The target is the transcription activator effector binding protein from Sebaldella.

Target sequence: MKYEIVEIPTKTMAGISIRTTNENMQAVNDIGKLWEEFWNKNIFSFTENKKNNKMYGVYTNYEGDFTKPYDFYACCEVSSEGNNNDEFSVISVPESKYAKFSLRGNYDEAAEKLWNTIWETKLDRKYTYDFEVYHNDGNDPENLLLEIYVAVN

Starting minibinder: MTRFEAMMLLSIMLSQFRIQVRIFKRERRDGGDDEEEEEKIKSIYSRNLREMMLRIILRMLEQ

Computed backbone of the complex, before any changes:
Amino acid sequence: MKYEIVEIPTKTMAGISIRTTNENMQAVNDIGKLWEEFWNKNIFSFTENKKNNKMYGVYTNYEGDFTKPYDFYACCEVSSEGNNNDEFSVISVPESKYAKFSLRGNYDEAAEKLWNTIWETKLDRKYTYDFEVYHNDGNDPENLLLEIYVAVN
Amino acid sequence: MTRFEAMMLLSIMLSQFRIQVRIFKRERRDGGDDEEEEEKIKSIYSRNLREMMLRIILRMLEQ
Repeated sequence: MKYEIVEIPTKTMAGISIRTTNENMQAVNDIGKLWEEFWNKNIFSFTENKKNNKMYGVYTNYEGDFTKPYDFYACCEVSSEGNNNDEFSVISVPESKYAKFSLRGNYDEAAEKLWNTIWETKLDRKYTYDFEVYHNDGNDPENLLLEIYVAVN
Repeated sequence: MTRFEAMMLLSIMLSQFRIQVRIFKRERRDGGDDEEEEEKIKSIYSRNLREMMLRIILRMLEQ
């Protein structure tokens, strides 16, 4: 699978977060609960100043690499903080270099394929910020765009 | 959130399970009871995930 090296300017994100680990599959429960909360609280609709209609999964605050604890954010990109900081976490994903991986398909299968490709690719990962971009641009669940950006040196 | 967006979220949640199974297998080395312990852990989290997804579906249908 091909990937692109890209420079991505600073993004401001607003959403909800949880601290978790991949150890013993804990992240299934923790990230699952977070996405359920995202739905229950109608986070996507109530986030102000959204820059686009995409949903983001942001991995950050790694204690090392993916084998150690990290923070995960279920969030939207916003043009400004606005009033979002009253109910949500607002974070800045700083300008950085990324390896960008893309796949169109069903998100269930596409995300697994992309992450597996990333792990099989020899990248000099920084483990500062990594993010998934779930495009919300179509009505065909078998033909959705997914992008994954991993920070690299 | 629309019905389509709910379906997208369900797909995202399912993807997390697949991702975590793959990580779990990669992080495990040869050990005594790896296969039995793996299946037990997968069963617990599969059930928890199904319960979360059912709650989303039921709430969507109430609208």

All structures and effects here are computed, not measured: each outcome comes from comparing how a structure prediction model scores two interfaces.

## Round 1

What happens with alanine in place of Gln20 and arginine in place of Glu27, both on the binder's first helix?

The pair underperforms badly in silico, and the starting design remains the incumbent, the best so far. Gln20 hydrogen-bonds to target Asn22 and rests against Met25, Ala27 and Val28, while Glu27 touches target Thr67. Alanine cannot make that hydrogen bond, a plausible cost. But the variant has no reliable modelled placement, and the blame cannot be divided.

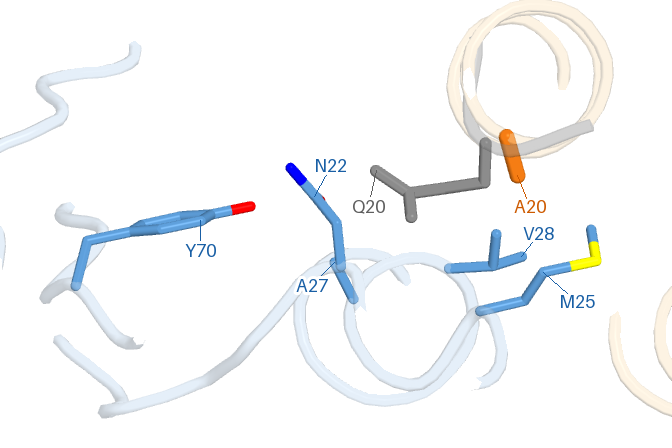
Alanine in place of Gln20 near target Asn22, Met25, Ala27 and Val28, with the old side chain gray, the new one orange and target residues blue. The close-ups each come from a single predicted structure, whose polar contacts are dashed; the text goes by what most predictions agree on, which may be fewer bonds.

## Round 2

How does threonine in place of Ile19 fare alongside alanine in place of Gln20?

It ranks far worse, and the incumbent stays. Ile19 lies against target Ala111, Glu112, Trp115 and Trp119, a largely nonpolar patch that probably suits a smaller, polar threonine poorly. Again the model cannot place the binder with confidence. Losing Gln20 is common to both rounds, which casts suspicion on it without isolating it.

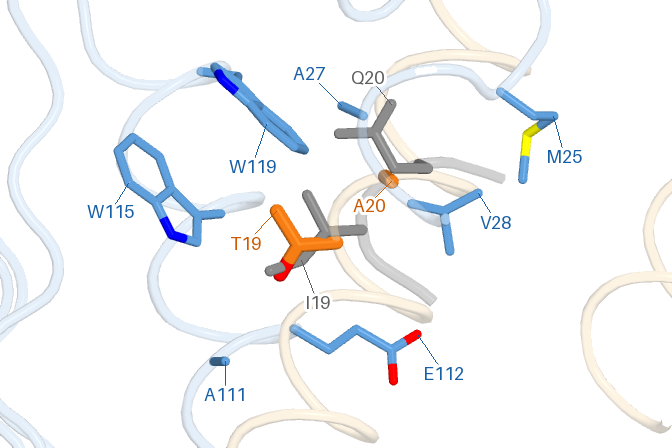
Threonine in place of Ile19 and alanine in place of Gln20, with target Met25, Val28, Trp115 and Trp119.

## Round 3

What comes of phenylalanine in place of Leu14 and, on the second helix, lysine in place of Arg59?

These substitutions are expected to hurt and are dropped. Phe14 touches target Asp108 just as leucine does. Lys59 keeps the positive charge and meets target Trp39 and Asn40, but lacks arginine's hydrogen bond to Asn40. That may matter, though contacts also vanish elsewhere, including that of binder Met8 with target Met55.

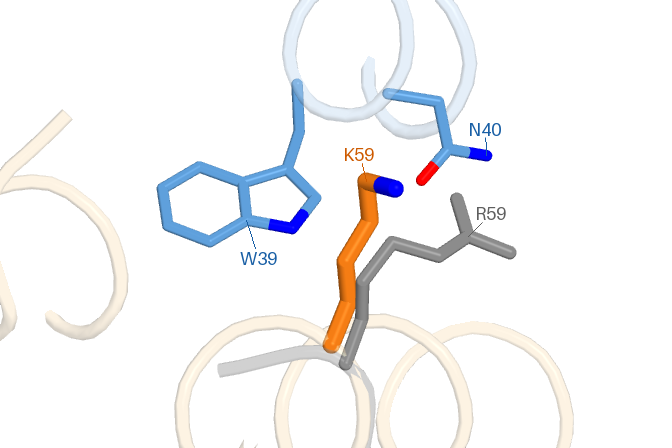
Lysine in place of Arg59 beside target Trp39 and Asn40.

## Round 4

What about valine in place of Ile23, tryptophan in place of Arg26 and alanine in place of Met52?

The combination is far inferior by the score and is discarded. In the incumbent, Ile23 nestles among target Asn22, Phe66 and Trp119, and Arg26 also leans on Trp119. On the second helix, Met52 covers target Gly32, Lys33 and Glu36. Shortened side chains could leave gaps and tryptophan could crowd its neighbors, but no trustworthy complex emerges to tell.

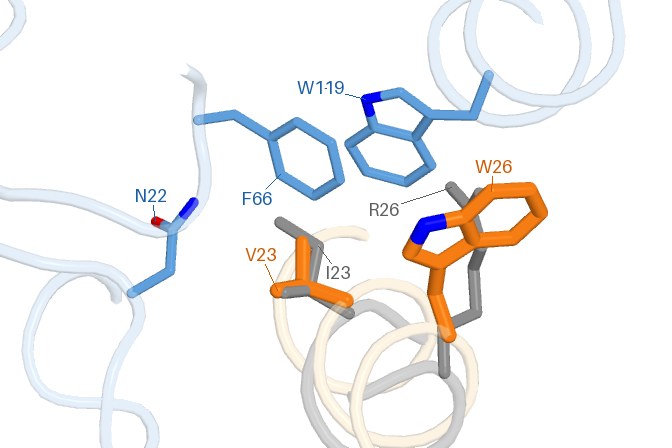
Valine in place of Ile23 and tryptophan in place of Arg26, near target Asn22, Phe66 and Trp119.

## Round 5

How does the design respond to arginine in place of Ser11 and alanine in place of Met60?

It outperforms the start in silico and becomes the incumbent. Ser11, on the first helix, only grazes target Asn106, Tyr107 and Asp108. Arginine lies along them and forms a salt bridge with target Glu142. Ala60, near the binder's end, still touches target Trp39. A long, positive side chain reaching an acidic patch is the likelier explanation, although neither substitution is tested alone.

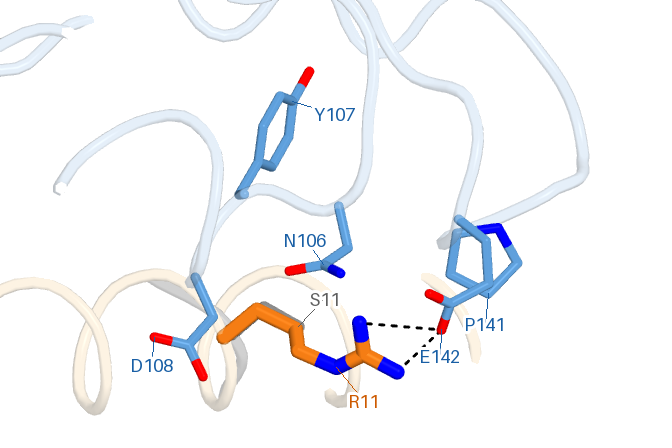
Arginine in place of Ser11 with target Asn106, Tyr107, Asp108 and Glu142.

## Round 6

What follows from glutamate in place of both Arg11 and Gln20, with valine in place of Arg22?

The set is computed to be highly unfavorable and is not kept. Its placement is too uncertain to read, but much is given up. Glu11 puts a negative charge where arginine pairs with target Glu142. Val22 can neither form a salt bridge with target Glu112 nor hydrogen-bond to Asn116, as Arg22 does. Glu20 lacks the amide donor of the glutamine beside target Asn22. Any of these could contribute.

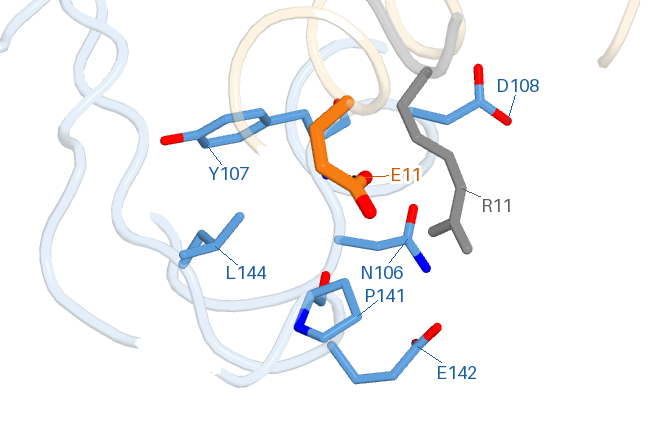
Glutamate in place of Arg11 near target Tyr107, Asp108 and Glu142.

## Round 7

What is the effect of leucine in place of Ile23, arginine in place of Glu27 and lysine in place of Tyr45?

The trio ranks better and is carried forward. Leu23 keeps isoleucine's contacts with target Asn22, Phe66 and Trp119. Arg27 forms a salt bridge with target Glu23, where glutamate only brushes Phe66 and Thr67. Lys45, on the second helix, retains target Met25 and Val28 but lets go of Asn29. The new charge pair may explain the gain, and it suggests that Arg27 was not the main trouble in round 1.

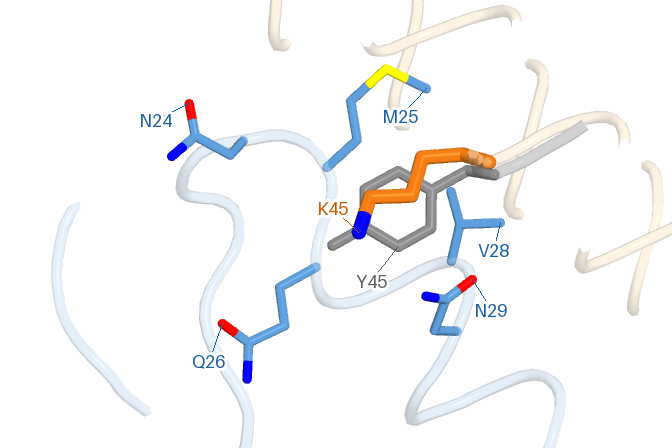
Lysine in place of Tyr45 beside target Met25, Val28 and Asn29.

## Round 8

Where do lysine in place of Leu9 and glutamine in place of Arg22 leave the design?

Far behind the incumbent by the score, so neither is retained. Leu9, on the first helix, sits among target Trp35, Phe38, Trp39 and Met55, where burying a charge should be costly. Gln22 can still hydrogen-bond but cannot replace the salt bridge to target Glu112. With no dependable model of this complex, both explanations remain inferences.

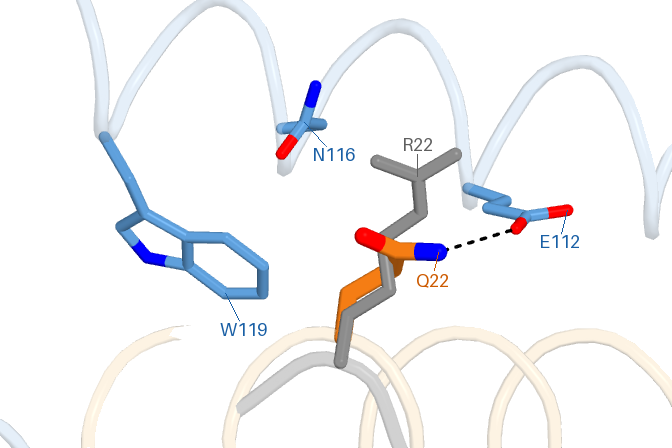
Glutamine in place of Arg22 near target Glu112, Asn116 and Trp119.

## Round 9

What do leucine in place of Met8 and isoleucine in place of Leu9 do?

They are expected to help, and together they form the new incumbent. Leu8 keeps target Tyr107 and trades polar Asn136 for nonpolar Met55. Ile9 stays against target Trp35 and Phe38 while losing Trp39 and Met55. Both positions remain hydrophobic, as their surroundings seem to require. The pair may fit more snugly, but the contacts alone do not account for the gain.

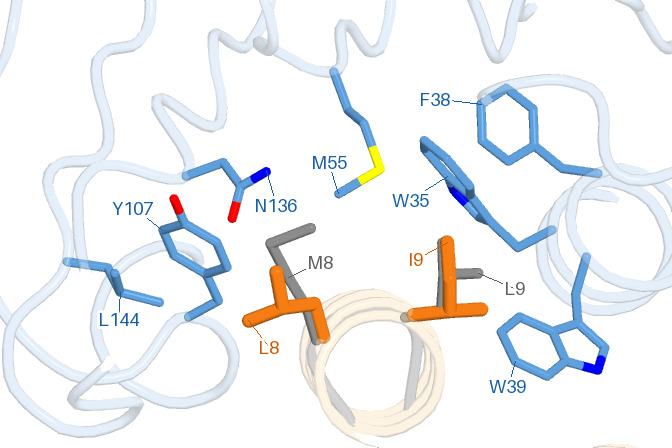
Leucine in place of Met8 and isoleucine in place of Leu9, among target Trp35, Phe38, Met55 and Tyr107.

## Round 10

What does lysine in place of Arg26 change?

The ranking is about level, so arginine stays. Arg26 lies against target Trp119, which the shorter lysine scarcely reaches. Meanwhile binder Arg11 gains contact with target Asn106 and Asp108, and binder Ile12 with Tyr107. Either those gains compensate, or position 26 contributes little.

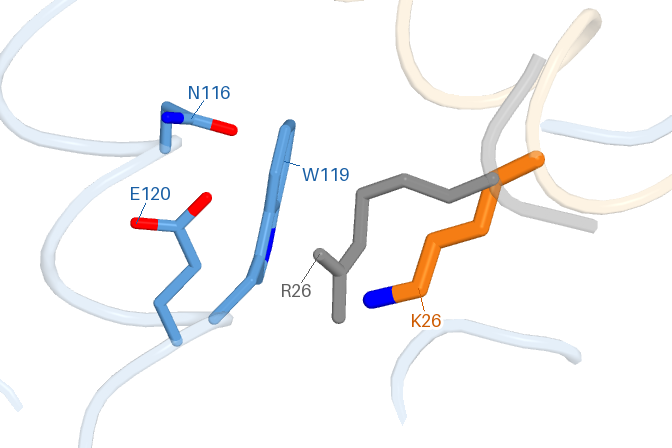
Lysine in place of Arg26 near target Asn116, Trp119 and Glu120.

## Round 11

How do lysine in place of Arg27 and isoleucine in place of Met52 compare with the incumbent?

They underperform in silico and are set aside. Lys27 hardly reaches target Glu23, so the salt bridge disappears, along with the contact to Thr67. Ile52 meets the same target residues as methionine: Gly32, Lys33 and Glu36. Arginine's reach may be what is missed, though a β-branched isoleucine could also suit the helix less well.

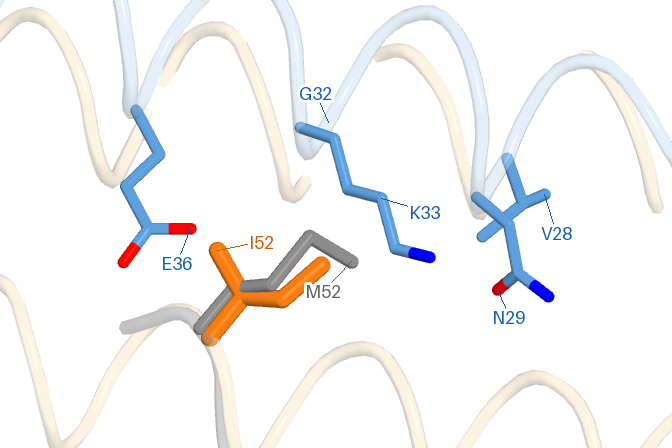
Isoleucine in place of Met52 against target Gly32, Lys33 and Glu36.

## Round 12

What happens with leucine in place of Arg59?

This substitution ranks far worse, and Arg59 is kept. Arginine hydrogen-bonds to the backbone of target Asn40, while leucine cannot and settles against Glu36 and Trp39. Distant contacts shift too, with binder Phe17 leaving target Met25 and binder Ile41 leaving Asn24. Since lysine also loses the bond to Asn40 in round 3, arginine's guanidinium group plausibly helps hold the binder in register.

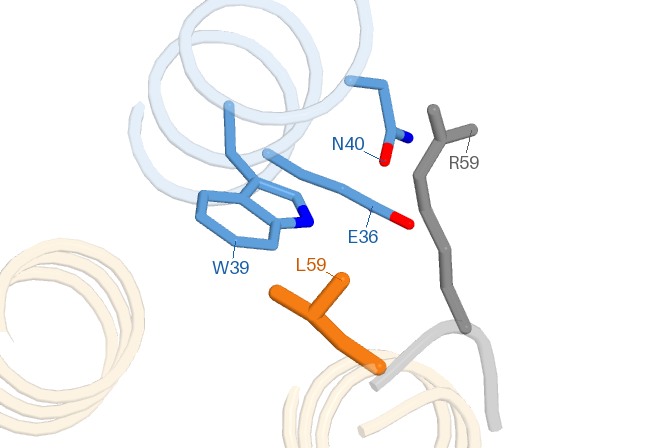
Leucine in place of Arg59 near target Glu36, Trp39 and Asn40, with the old binder laid onto the new pose.

## Round 13

What is the result of glycine in place of Ser15?

The variant is superior by the score and takes over as incumbent. Ser15, in the middle of the first helix, presses against target Asp108, whereas glycine only skims Asp108 and Ala111. Elsewhere, binder Ile12 gains target Tyr107, and binder Met1 gains Phe44 and a backbone hydrogen bond to Asn42. Glycine usually destabilizes helices, but here removing the side chain may let the helix seat more comfortably.

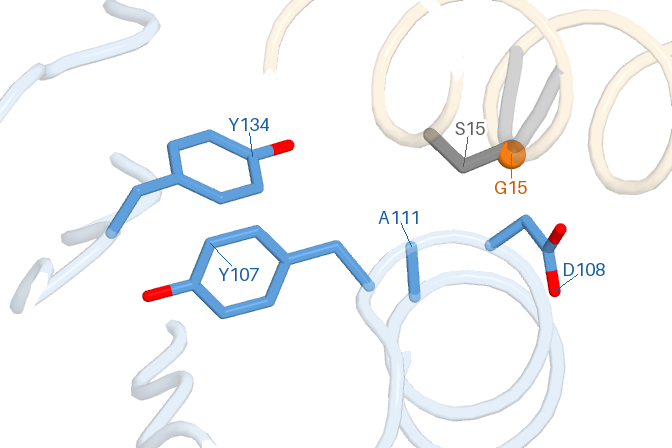
Glycine in place of Ser15 near target Tyr107, Asp108, Ala111 and Tyr134.

## Round 14

How does valine in place of Ile56 fare?

It is computed to be roughly neutral, and the incumbent stands. Both side chains touch target Glu36 and Trp39 from the second helix, although binder Met52 loses Glu36 in the variant. Isoleucine's extra carbon appears to add little.

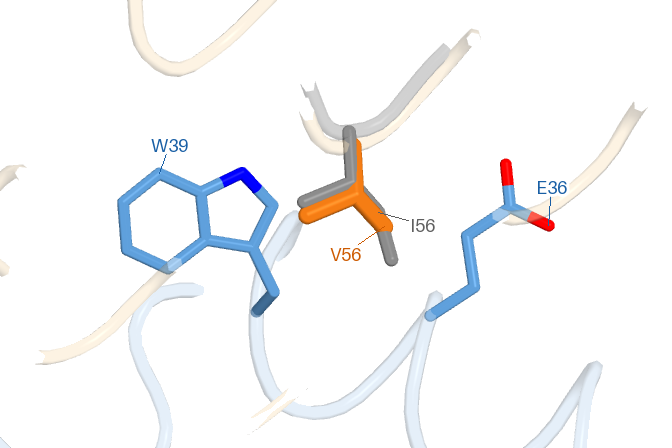
Valine in place of Ile56 beside target Glu36 and Trp39.

## Round 15

What comes of tyrosine in place of Arg55 on the binder's second helix?

It is expected to hurt greatly and is rejected. Tyrosine still touches target Glu36 and adds a hydrogen bond to Asn40, but forfeits the salt bridge with Glu36. As in round 12, binder Phe17 and Ile41 lose target Met25 and Asn24. A neutral hydrogen bond seems a poor exchange for this charge pair.

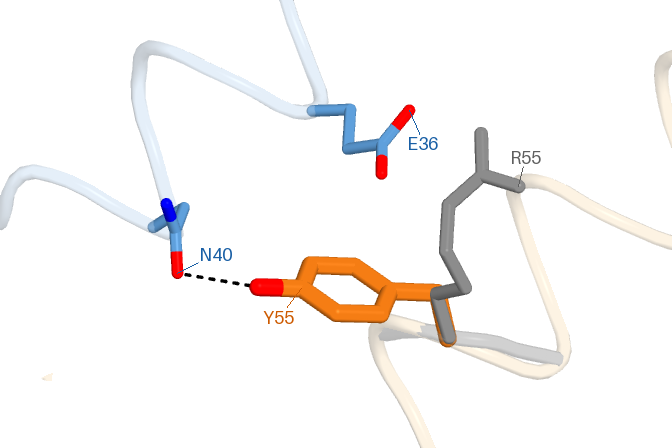
Tyrosine in place of Arg55 with target Glu36 and Asn40.

## Round 16

What do lysine in place of Met1 and methionine in place of Phe17 bring?

The score is essentially unchanged, and neither is adopted. At the binder's tip, Lys1 gives up target Phe38, Phe44 and the hydrogen bond to Asn42, but bonds to the backbone of Trp39. Met17 covers target Met25 and Val28 as phenylalanine does. Both positions look tolerant, though opposing effects could cancel.

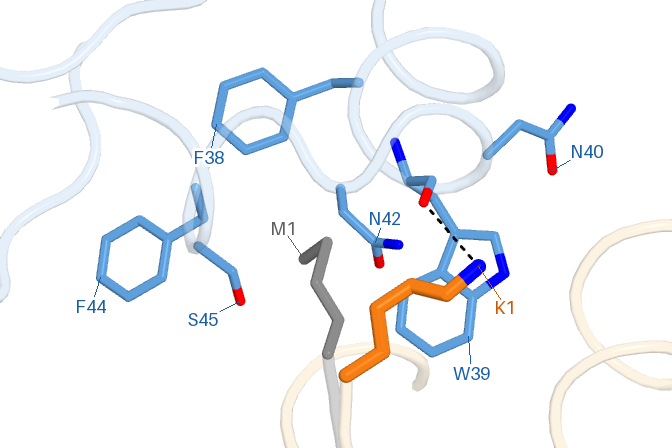
Lysine in place of Met1 near target Phe38, Trp39, Asn42 and Phe44.

## What the target wants

The best design is the incumbent from round 13: MTRFEAMLILRIMLGQFRIQVRLFKRRRRDGGDDEEEEEKIKSIKSRNLREMMLRIILRALEQ

It ranks far better than the start and has a confidently predicted interface. It carries Leu8, Ile9, Arg11, Gly15, Leu23, Arg27, Lys45 and Ala60.

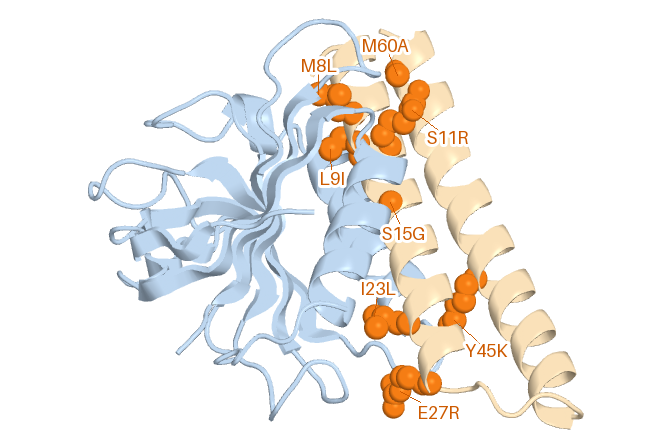
The final complex, with the target pale blue, the binder pale orange and side chains that differ from the start as orange spheres.

The predictions favor a hydrophobic face on the binder's first helix. Leu8, Ile9 and Ile12 cover target Trp35, Phe38, Met55 and Tyr107, while Ile19 and Leu23 meet target Trp115, Trp119 and Phe66. Between these groups, position 15 does better as glycine than as serine. Gln20 supplies a hydrogen bond to target Asn22, and every variant lacking it fares badly, though always with other substitutions.

Around that face, the predictions favor arginines: binder Arg11 for target Glu142, Arg18 for Asp108 and Glu112, Arg22 for Glu112, Arg55 for Glu36, and Arg59 for the backbone of Asn40. The evidence is cleanest at positions 55 and 59, and Arg18 is never varied. Arg27 is less certain, since its salt bridge is absent from the final model. Binder positions 1, 17, 26 and 56 appear to allow some latitude.

The predictions argue against replacing Arg55 or Arg59 with uncharged residues. More tentatively, they disfavor putting polar or charged side chains into the hydrophobic face, removing Gln20 or Arg22, and setting an acidic residue opposite target Glu142.